Side-chain swaps in a nanobody against a DUF2470 protein

The target is a DUF2470 domain-containing protein from Cyanobacteriota, and the binder is a nanobody of 125 residues.

Target sequence: MADPLTPAISDRICKHMNDDHAEAIALYARALGQQPEATAATMLRIDAQGMDLEAQVNGDTVPLRIAFDHELADSEDAHQTLIALVKQARASLTSA

Starting design: QVQLQESGGGLVQPGGSLRLSCAASGFTISDAIMSWVRQAPGEGREWVSYIFVGTDNIYYADSVKGRFTIARDNVKNTLYLLMDSLKSDDTAVYYCARTPVYPPIGRPRDGMEVWGQGTQVTVSS

Backbone model:
């Protein structure tokens, strides 16, 4: 059963993404957060409307918020949405 | 025109307190990501605190947790940094900054990242 997006669930998603998918978060910052020089990024929080990121850009730390195109229903929707966004980010950067 | 103006810096003794202000014009701070960032002499910039609009999520650097408090006054459209238990390591120019929220497609409505001019904080006996 998918979980509602509580602060505790957000922490778990962020930990998983930061520990295992750091490259994806950097792609979000570069493509979706329009920080093409970002070398790394951290997911700080995810909620039903978007996600808070922190990007490393030319030696500076830049906070970012990426809005979703829909309100997330639960943790499964968050999972699918994050997968779709990494594909979108990757496609955006390679077509440039 | 979007502008940020910091004030409230000065010379203070270790253990002292200061309140920094950042007056915003050309946008509403409740609709933005607001940040405090500092730069000590000869060093890179170090983020201090963020407040994320819409969620009121607040984040602090480990070096300032428990000593600094970010706050806002939506009526005055002003961001604050309340600094307590100041140490010599807190000596820096403090900047406030704004970052837009990014939609999944297209440009952010509020435009680009904006920085203030900075205010000097010096902690010295």
């Amino acid at each position: 059963m998918a979980d509602p997006l509580t602060p505790a669930i957000s922490d778990r998603i962020c930990k998983h993404m930061n520990d295992d998918h750091a490259e994806a978060i950097a792609l979000y910052a570069r493509a979706l957060g329009q920080q093409p020089e970002a070398t790394a990024a951290t997911m700080l929080r995810i909620d039903a409307q978007g996600m808070d990121l922190e990007a490393q850009v030319n030696g500076d730390t830049v906070p970012l918020r990426i809005a979703f195109d829909h309100e997330l229903a639960d943790s499964e929707d968050a999972h699918q949405t994050l997968i779709a966004l990494v594909k979108q980010a990757r496609a955006s950067l390679t077509s440039a | 025109q979007v502008q940020l103006q910091e004030s409230g810096g000065g010379l203070v003794q270790p253990g002292g307190s200061l309140r920094l202000s950042c007056a915003a014009s050309g946008f509403t701070i409740s609709d933005a990501i607001m940040s405090w960032v500092r730069q000590a002499p000869g060093e890179g910039r170090e983020w201090v605190s963020y407040i994320f609009v819409g969620t009121d999520n607040i984040y602090y650097a480990d070096s300032v947790k428990g000593r600094f408090t970010i706050a806002r006054d939506n009526v005055k459209n002003t961001l604050y940094l309340l600094m307590d238990s100041l140490k010599s390591d807190d000596t820096a120019v403090y900047y406030c900054a704004r970052t837009p929220v990014y939609p999944p497609i297209g440009r952010p409505r509020d435009g680009m990242e904006v920085w203030g001019q900075g205010t000097q904080v010096t902690v010295s006996s």

All structures and changes in binding here are computed, and none is confirmed by measurement. Numbering runs sequentially along each chain and follows no antibody scheme.

The starting design lies across the target's strands. Binder I33, in CDR1, rests on target P63, L64 and R65, while CDR2 covers the patch around target L44, D52 and E54. In CDR3, binder Y102 pairs its backbone with that of target R65 and A67. Each swap is made in the parent sequence, meaning the best design so far.

1. Problem: Binder I105, in CDR3, only grazes target Q88. Would the I105S variant bind more weakly than the parent sequence, or more strongly? Solution: Probably neither; the predictions are roughly equal, and the parent stays. Serine also just brushes Q88, suggesting that the larger side chain adds little here.

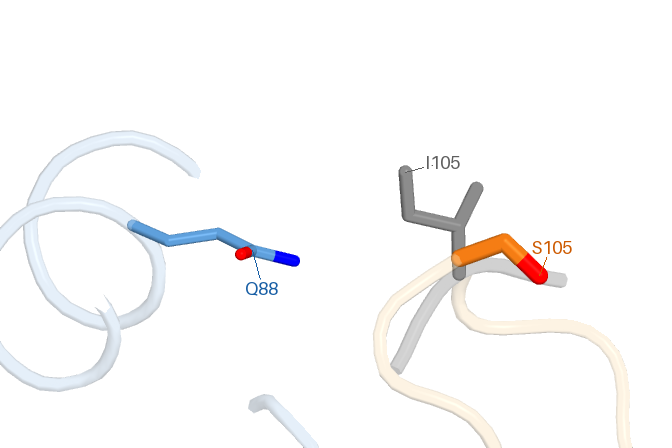
Binder swap I105S beside target Q88, with the old side chain gray, the new one orange and target residues blue. Here and below, any dashes link polar atoms that lie close in one sampled model; the discussion ignores those that don't recur across predictions.

2. Problem: Binder Y50, in CDR2, lies against target L44, E54 and P63 and hydrogen-bonds to E54. Would you expect Y50Q to loosen the binder's hold? Solution: Yes, the predicted hold loosens greatly, so Y50 stays. The variant cannot be placed reliably on the target. Glutamine can form hydrogen bonds, but probably lacks the reach and broad packing surface of tyrosine.

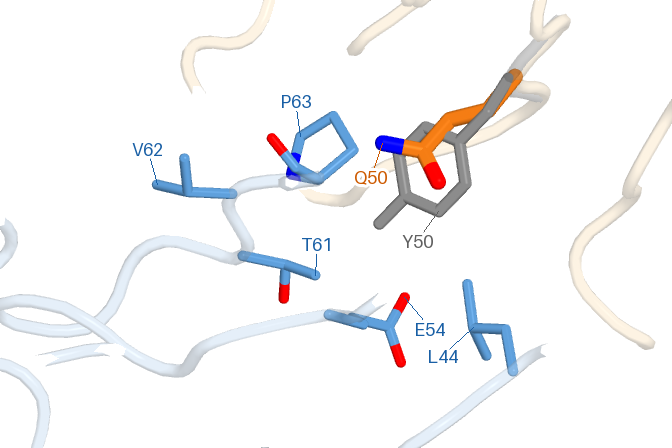
Y50Q laid onto the earlier design's pose, near target L44, E54 and P63.

3. Problem: Binder Y59, in CDR2, touches target L44 and hydrogen-bonds to target D52. In what direction, if any, would Y59N move binding? Solution: Sharply upward in the prediction, and this design becomes the parent sequence. N59 hydrogen-bonds to target E54. Binder W47, Y50 and T55 gain packing against target D60, T61 and R45 respectively, while binder F52 and N57 give up some contacts. The smaller side chain may let the whole face settle more comfortably.

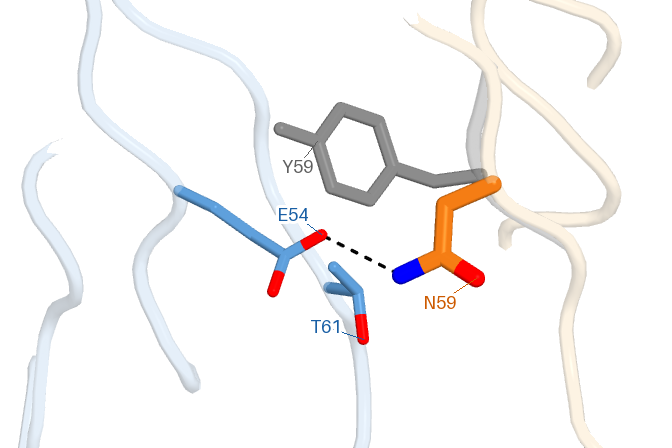
Y59N with target E54 and T61, the old binder laid onto the new pose.

4. Problem: Binder I33, in CDR1, sits against target P63 and R65. How is binding affected by I33S? Solution: Very negatively, by the computation, and the swap is dropped. No dependable bound arrangement emerges. Small, polar serine probably cannot cover the proline ring and the hydrocarbon stem of the arginine as isoleucine does.

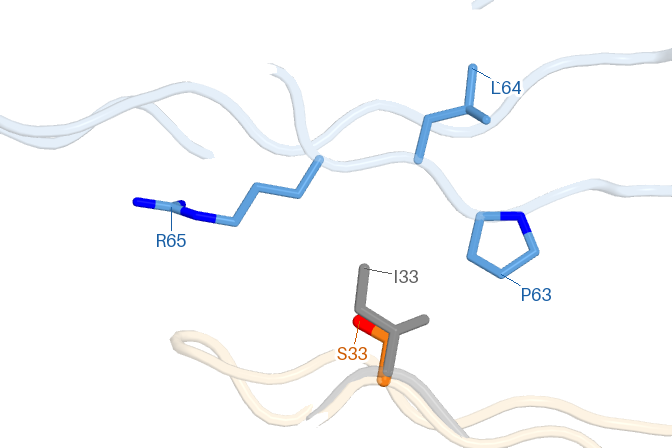
I33S laid onto the earlier design's pose, near target P63, L64 and R65.

5. Problem: Binder T99, in CDR3, scarcely reaches target P63. Would the T99Y variant bind more weakly than its parent, or more strongly? Solution: More strongly, the prediction says, so Y99 joins N59 in the parent sequence. Tyrosine packs properly against P63, although binder W47 and Y50 lose packing around target D60 and T61. Aromatic rings sit well on proline, which plausibly explains the gain.

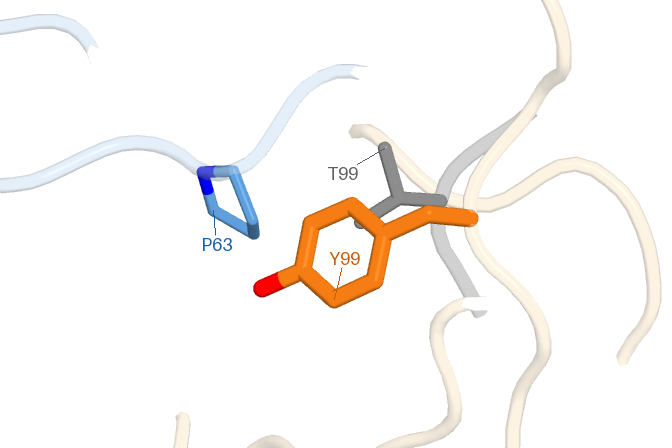
T99Y beside target P63.

6. Problem: Binder V101, in CDR3, nestles against target R65 and A67. Would you expect V101Y to loosen the hold? Solution: Yes, the modelled hold is far looser, and valine stays. Tyrosine keeps the contact with R65 but loses A67. It may be too large for a spot where the two backbones run close together.

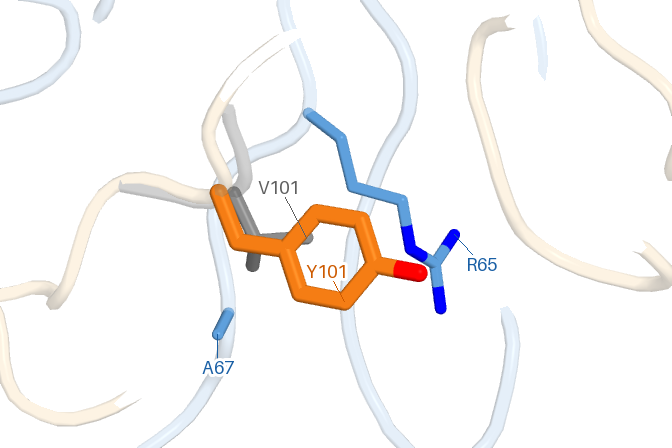
V101Y beside target R65 and A67.

7. Problem: Binder F52, in CDR2, spans target L44, D52, E54 and P63. Which way, if any, would F52I move binding? Solution: Downward, as computed, so the parent is unchanged. Isoleucine loses L44 while retaining the other partners. Binder T55 picks up L44 and binder P104 meets target F68 and D69, but this apparently does not replace the flat ring's coverage.

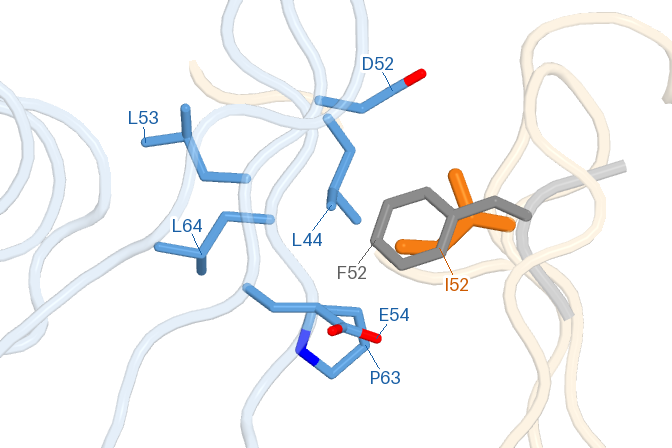
F52I among target L44, D52, E54 and P63.

8. Problem: Binder V101 contacts target R65 and A67. How is binding affected by V101F? Solution: Predicted binding falls steeply, and the swap is set aside. Phenylalanine, like tyrosine, touches R65 and loses A67. Since both rings fare badly, bulk or shape is a likelier cause than the tyrosine hydroxyl.

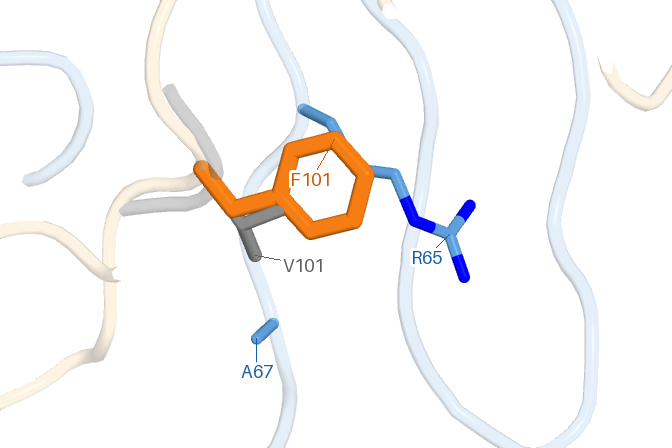
V101F beside target R65 and A67.

9. Problem: Binder E113, in CDR3, has no lasting contact with the target. Would the E113A variant bind more weakly or more strongly? Solution: Probably neither; the two are predicted to be about equal, and E113 remains. Alanine also finds no steady partner, and contacts shift elsewhere without net effect. This charge seems to matter little to the interface.

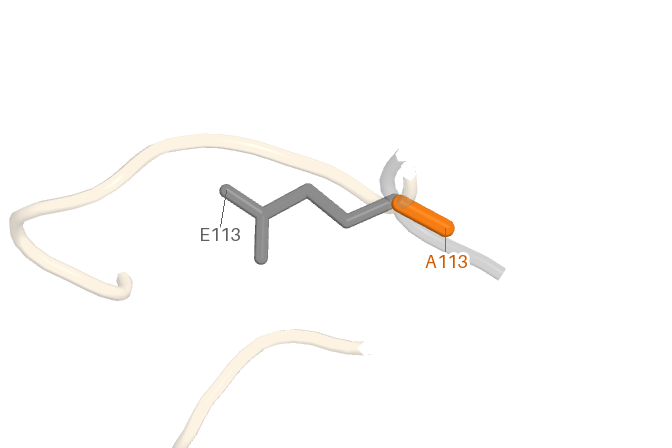
E113A, the old binder laid onto the new pose, with no target residue near enough to draw.

10. Problem: The ring of binder F52 covers target L44, D52, E54 and P63. Would you expect F52V to loosen the hold? Solution: Yes, the computed loss is large, and F52 is kept. Valine reaches L44 and D52 but misses E54 and P63. Together with the milder loss for isoleucine, this suggests that the patch needs a side chain large enough to bridge it.

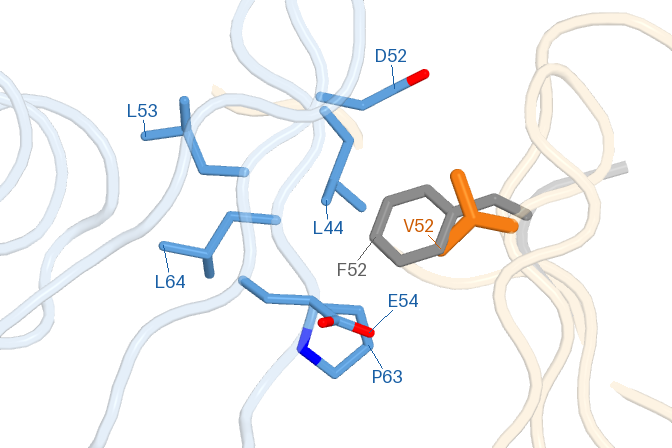
F52V among target L44, D52, E54 and P63.

11. Problem: Binder Y50 now hydrogen-bonds to target E54 and leans on target P63. In what direction, if any, would Y50R move binding? Solution: Far downward in the prediction, so tyrosine stays. Arginine could in principle pair with E54, but the variant finds no convincing placement. As with glutamine, a flexible polar chain seems a poor substitute for a ring that packs while positioning a hydroxyl.

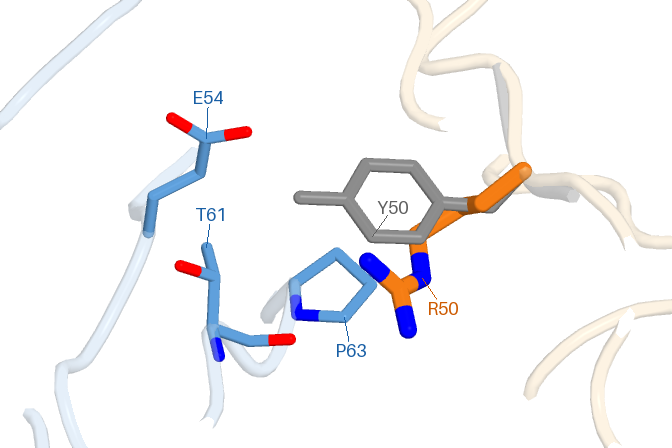
Y50R laid onto the earlier design's pose, near target E54, T61 and P63.

12. Problem: Binder I33 rests on target P63, L64 and R65 in this parent. How is binding affected by I33Y? Solution: Very negatively, as modelled, and isoleucine is retained. Tyrosine keeps those partners and adds target D52, but the binder shifts, and its F52 loses target L44, D52 and E54. The ring probably crowds its neighbour, so this position seems to suit neither a much larger side chain nor a small polar one.

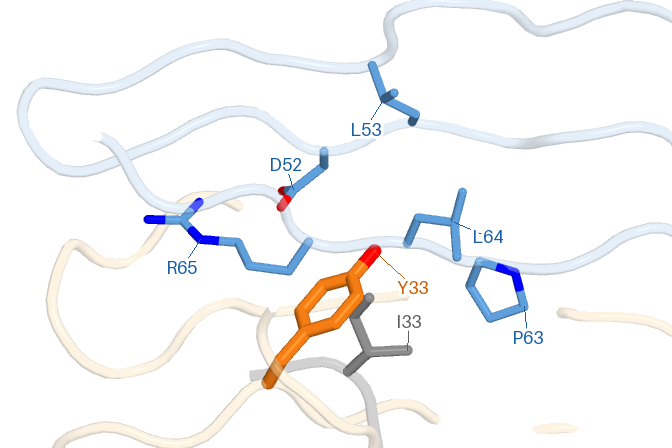
I33Y among target D52, P63, L64 and R65.

13. Problem: Binder D31, in CDR1, forms a salt bridge with target R45. Would the D31P variant bind more weakly or more strongly? Solution: More weakly, by prediction, and the parent stands. Proline only skims target R45, D47 and R65. The lost charge pairing is the likely cost, though proline may also constrain the loop.

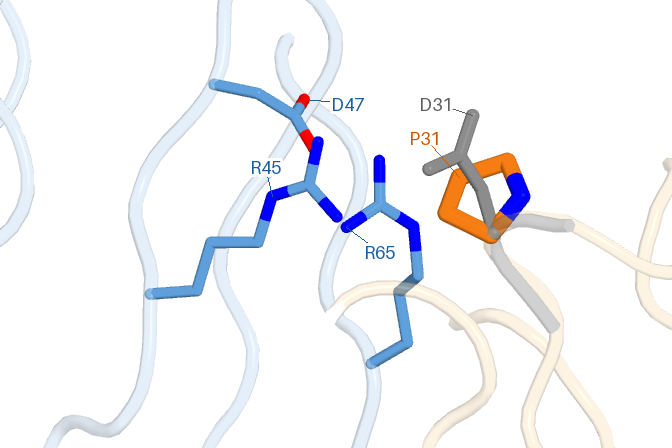
D31P near target R45, D47 and R65.

14. Problem: Binder Y102, in CDR3, packs against target G33, Q34, L64 and I66, with backbone hydrogen bonds to target R65 and A67. Would you expect Y102T to loosen the hold? Solution: Yes, it is predicted to loosen greatly, and the swap is discarded. Threonine preserves the backbone bonds but loses the packing, which implies that backbone pairing alone is not enough.

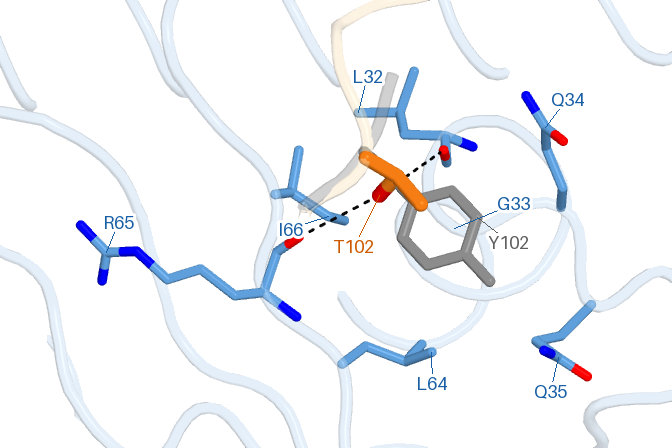
Y102T among target G33, Q34, L64, R65 and I66.

15. Problem: Binder Y102 lies between target G33 and Q34 and the strand bearing target L64 and I66. Which way, if any, would Y102F move binding? Solution: Downward, according to the computation, so tyrosine stays. Phenylalanine keeps the same packing partners and backbone bonds, leaving the loss unexplained by contacts. The hydroxyl appears to help, although it shows no steady hydrogen bond in this parent.

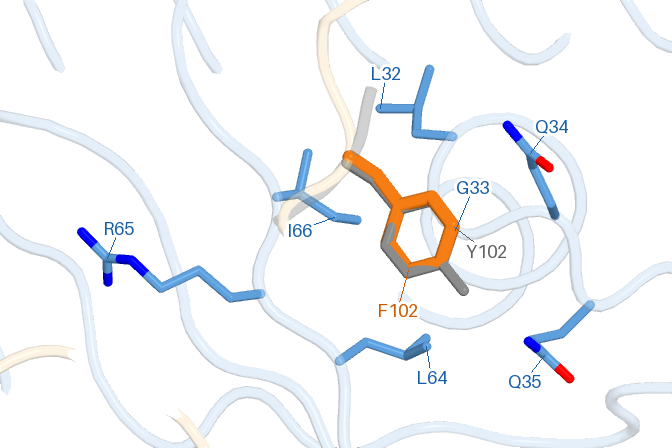
Y102F among target G33, Q34, Q35, L64 and I66.

16. Problem: The ring of binder Y102 meets target G33, Q34, L64 and I66. How is binding affected by Y102H? Solution: Negatively, in the prediction, and the parent is kept. Histidine holds the backbone bonds and most of the packing but loses L64. Its smaller, more polar ring probably fills the site less well than tyrosine, though better than threonine.

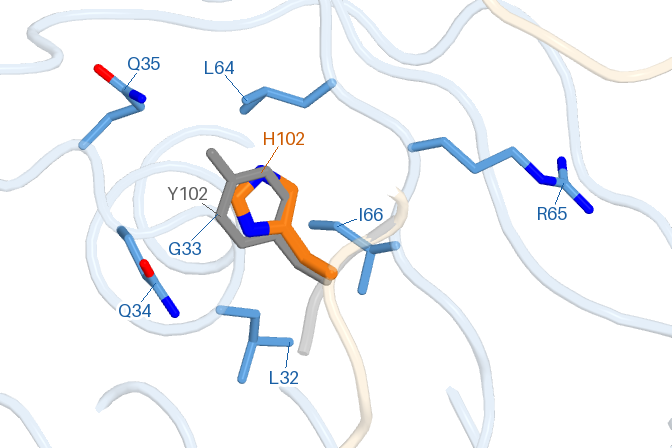
Y102H among target G33, Q34, L64 and I66.

The best design overall carries Y59N and T99Y. It is predicted to bind far better than the start, and its interface is modelled with confidence.

Final sequence: QVQLQESGGGLVQPGGSLRLSCAASGFTISDAIMSWVRQAPGEGREWVSYIFVGTDNINYADSVKGRFTIARDNVKNTLYLLMDSLKSDDTAVYYCARYPVYPPIGRPRDGMEVWGQGTQVTVSS

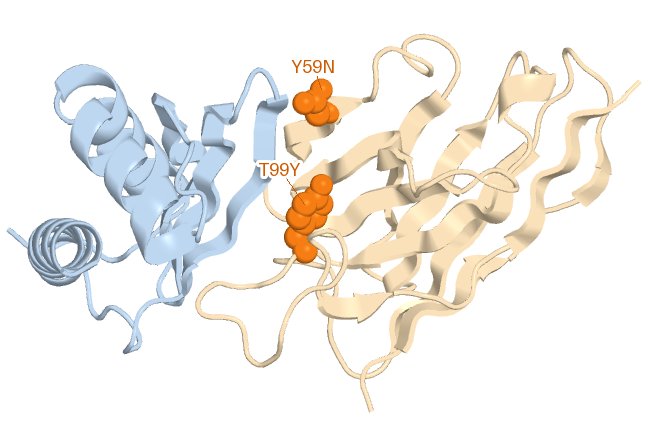
The final complex, with the target pale blue, the binder pale orange and the changed side chains, N59 and Y99, as orange spheres.

The predictions favor a binder that surrounds target P63 with well-fitted side chains: medium-sized, hydrophobic I33 and the rings of Y50, F52 and Y99. They also favor tyrosine at binder position 102, with its ring against target G33, Q34, L64 and I66 and its backbone paired to the target strand. Polar support comes from binder Y50 bonding to target E54 and acidic D31 pairing with target R45. At binder position 59, asparagine is much preferred to tyrosine, although its bond to target E54 does not persist in the final model.

The changes to avoid in the binder, by these predictions, are bulky rings at 33 or 101, serine at 33, proline at 31, and loss of the rings at 50, 52 or 102. Even phenylalanine and histidine fall short at 102. Binder positions 105 and 113 contribute little contact and tolerate the smaller side chains tried.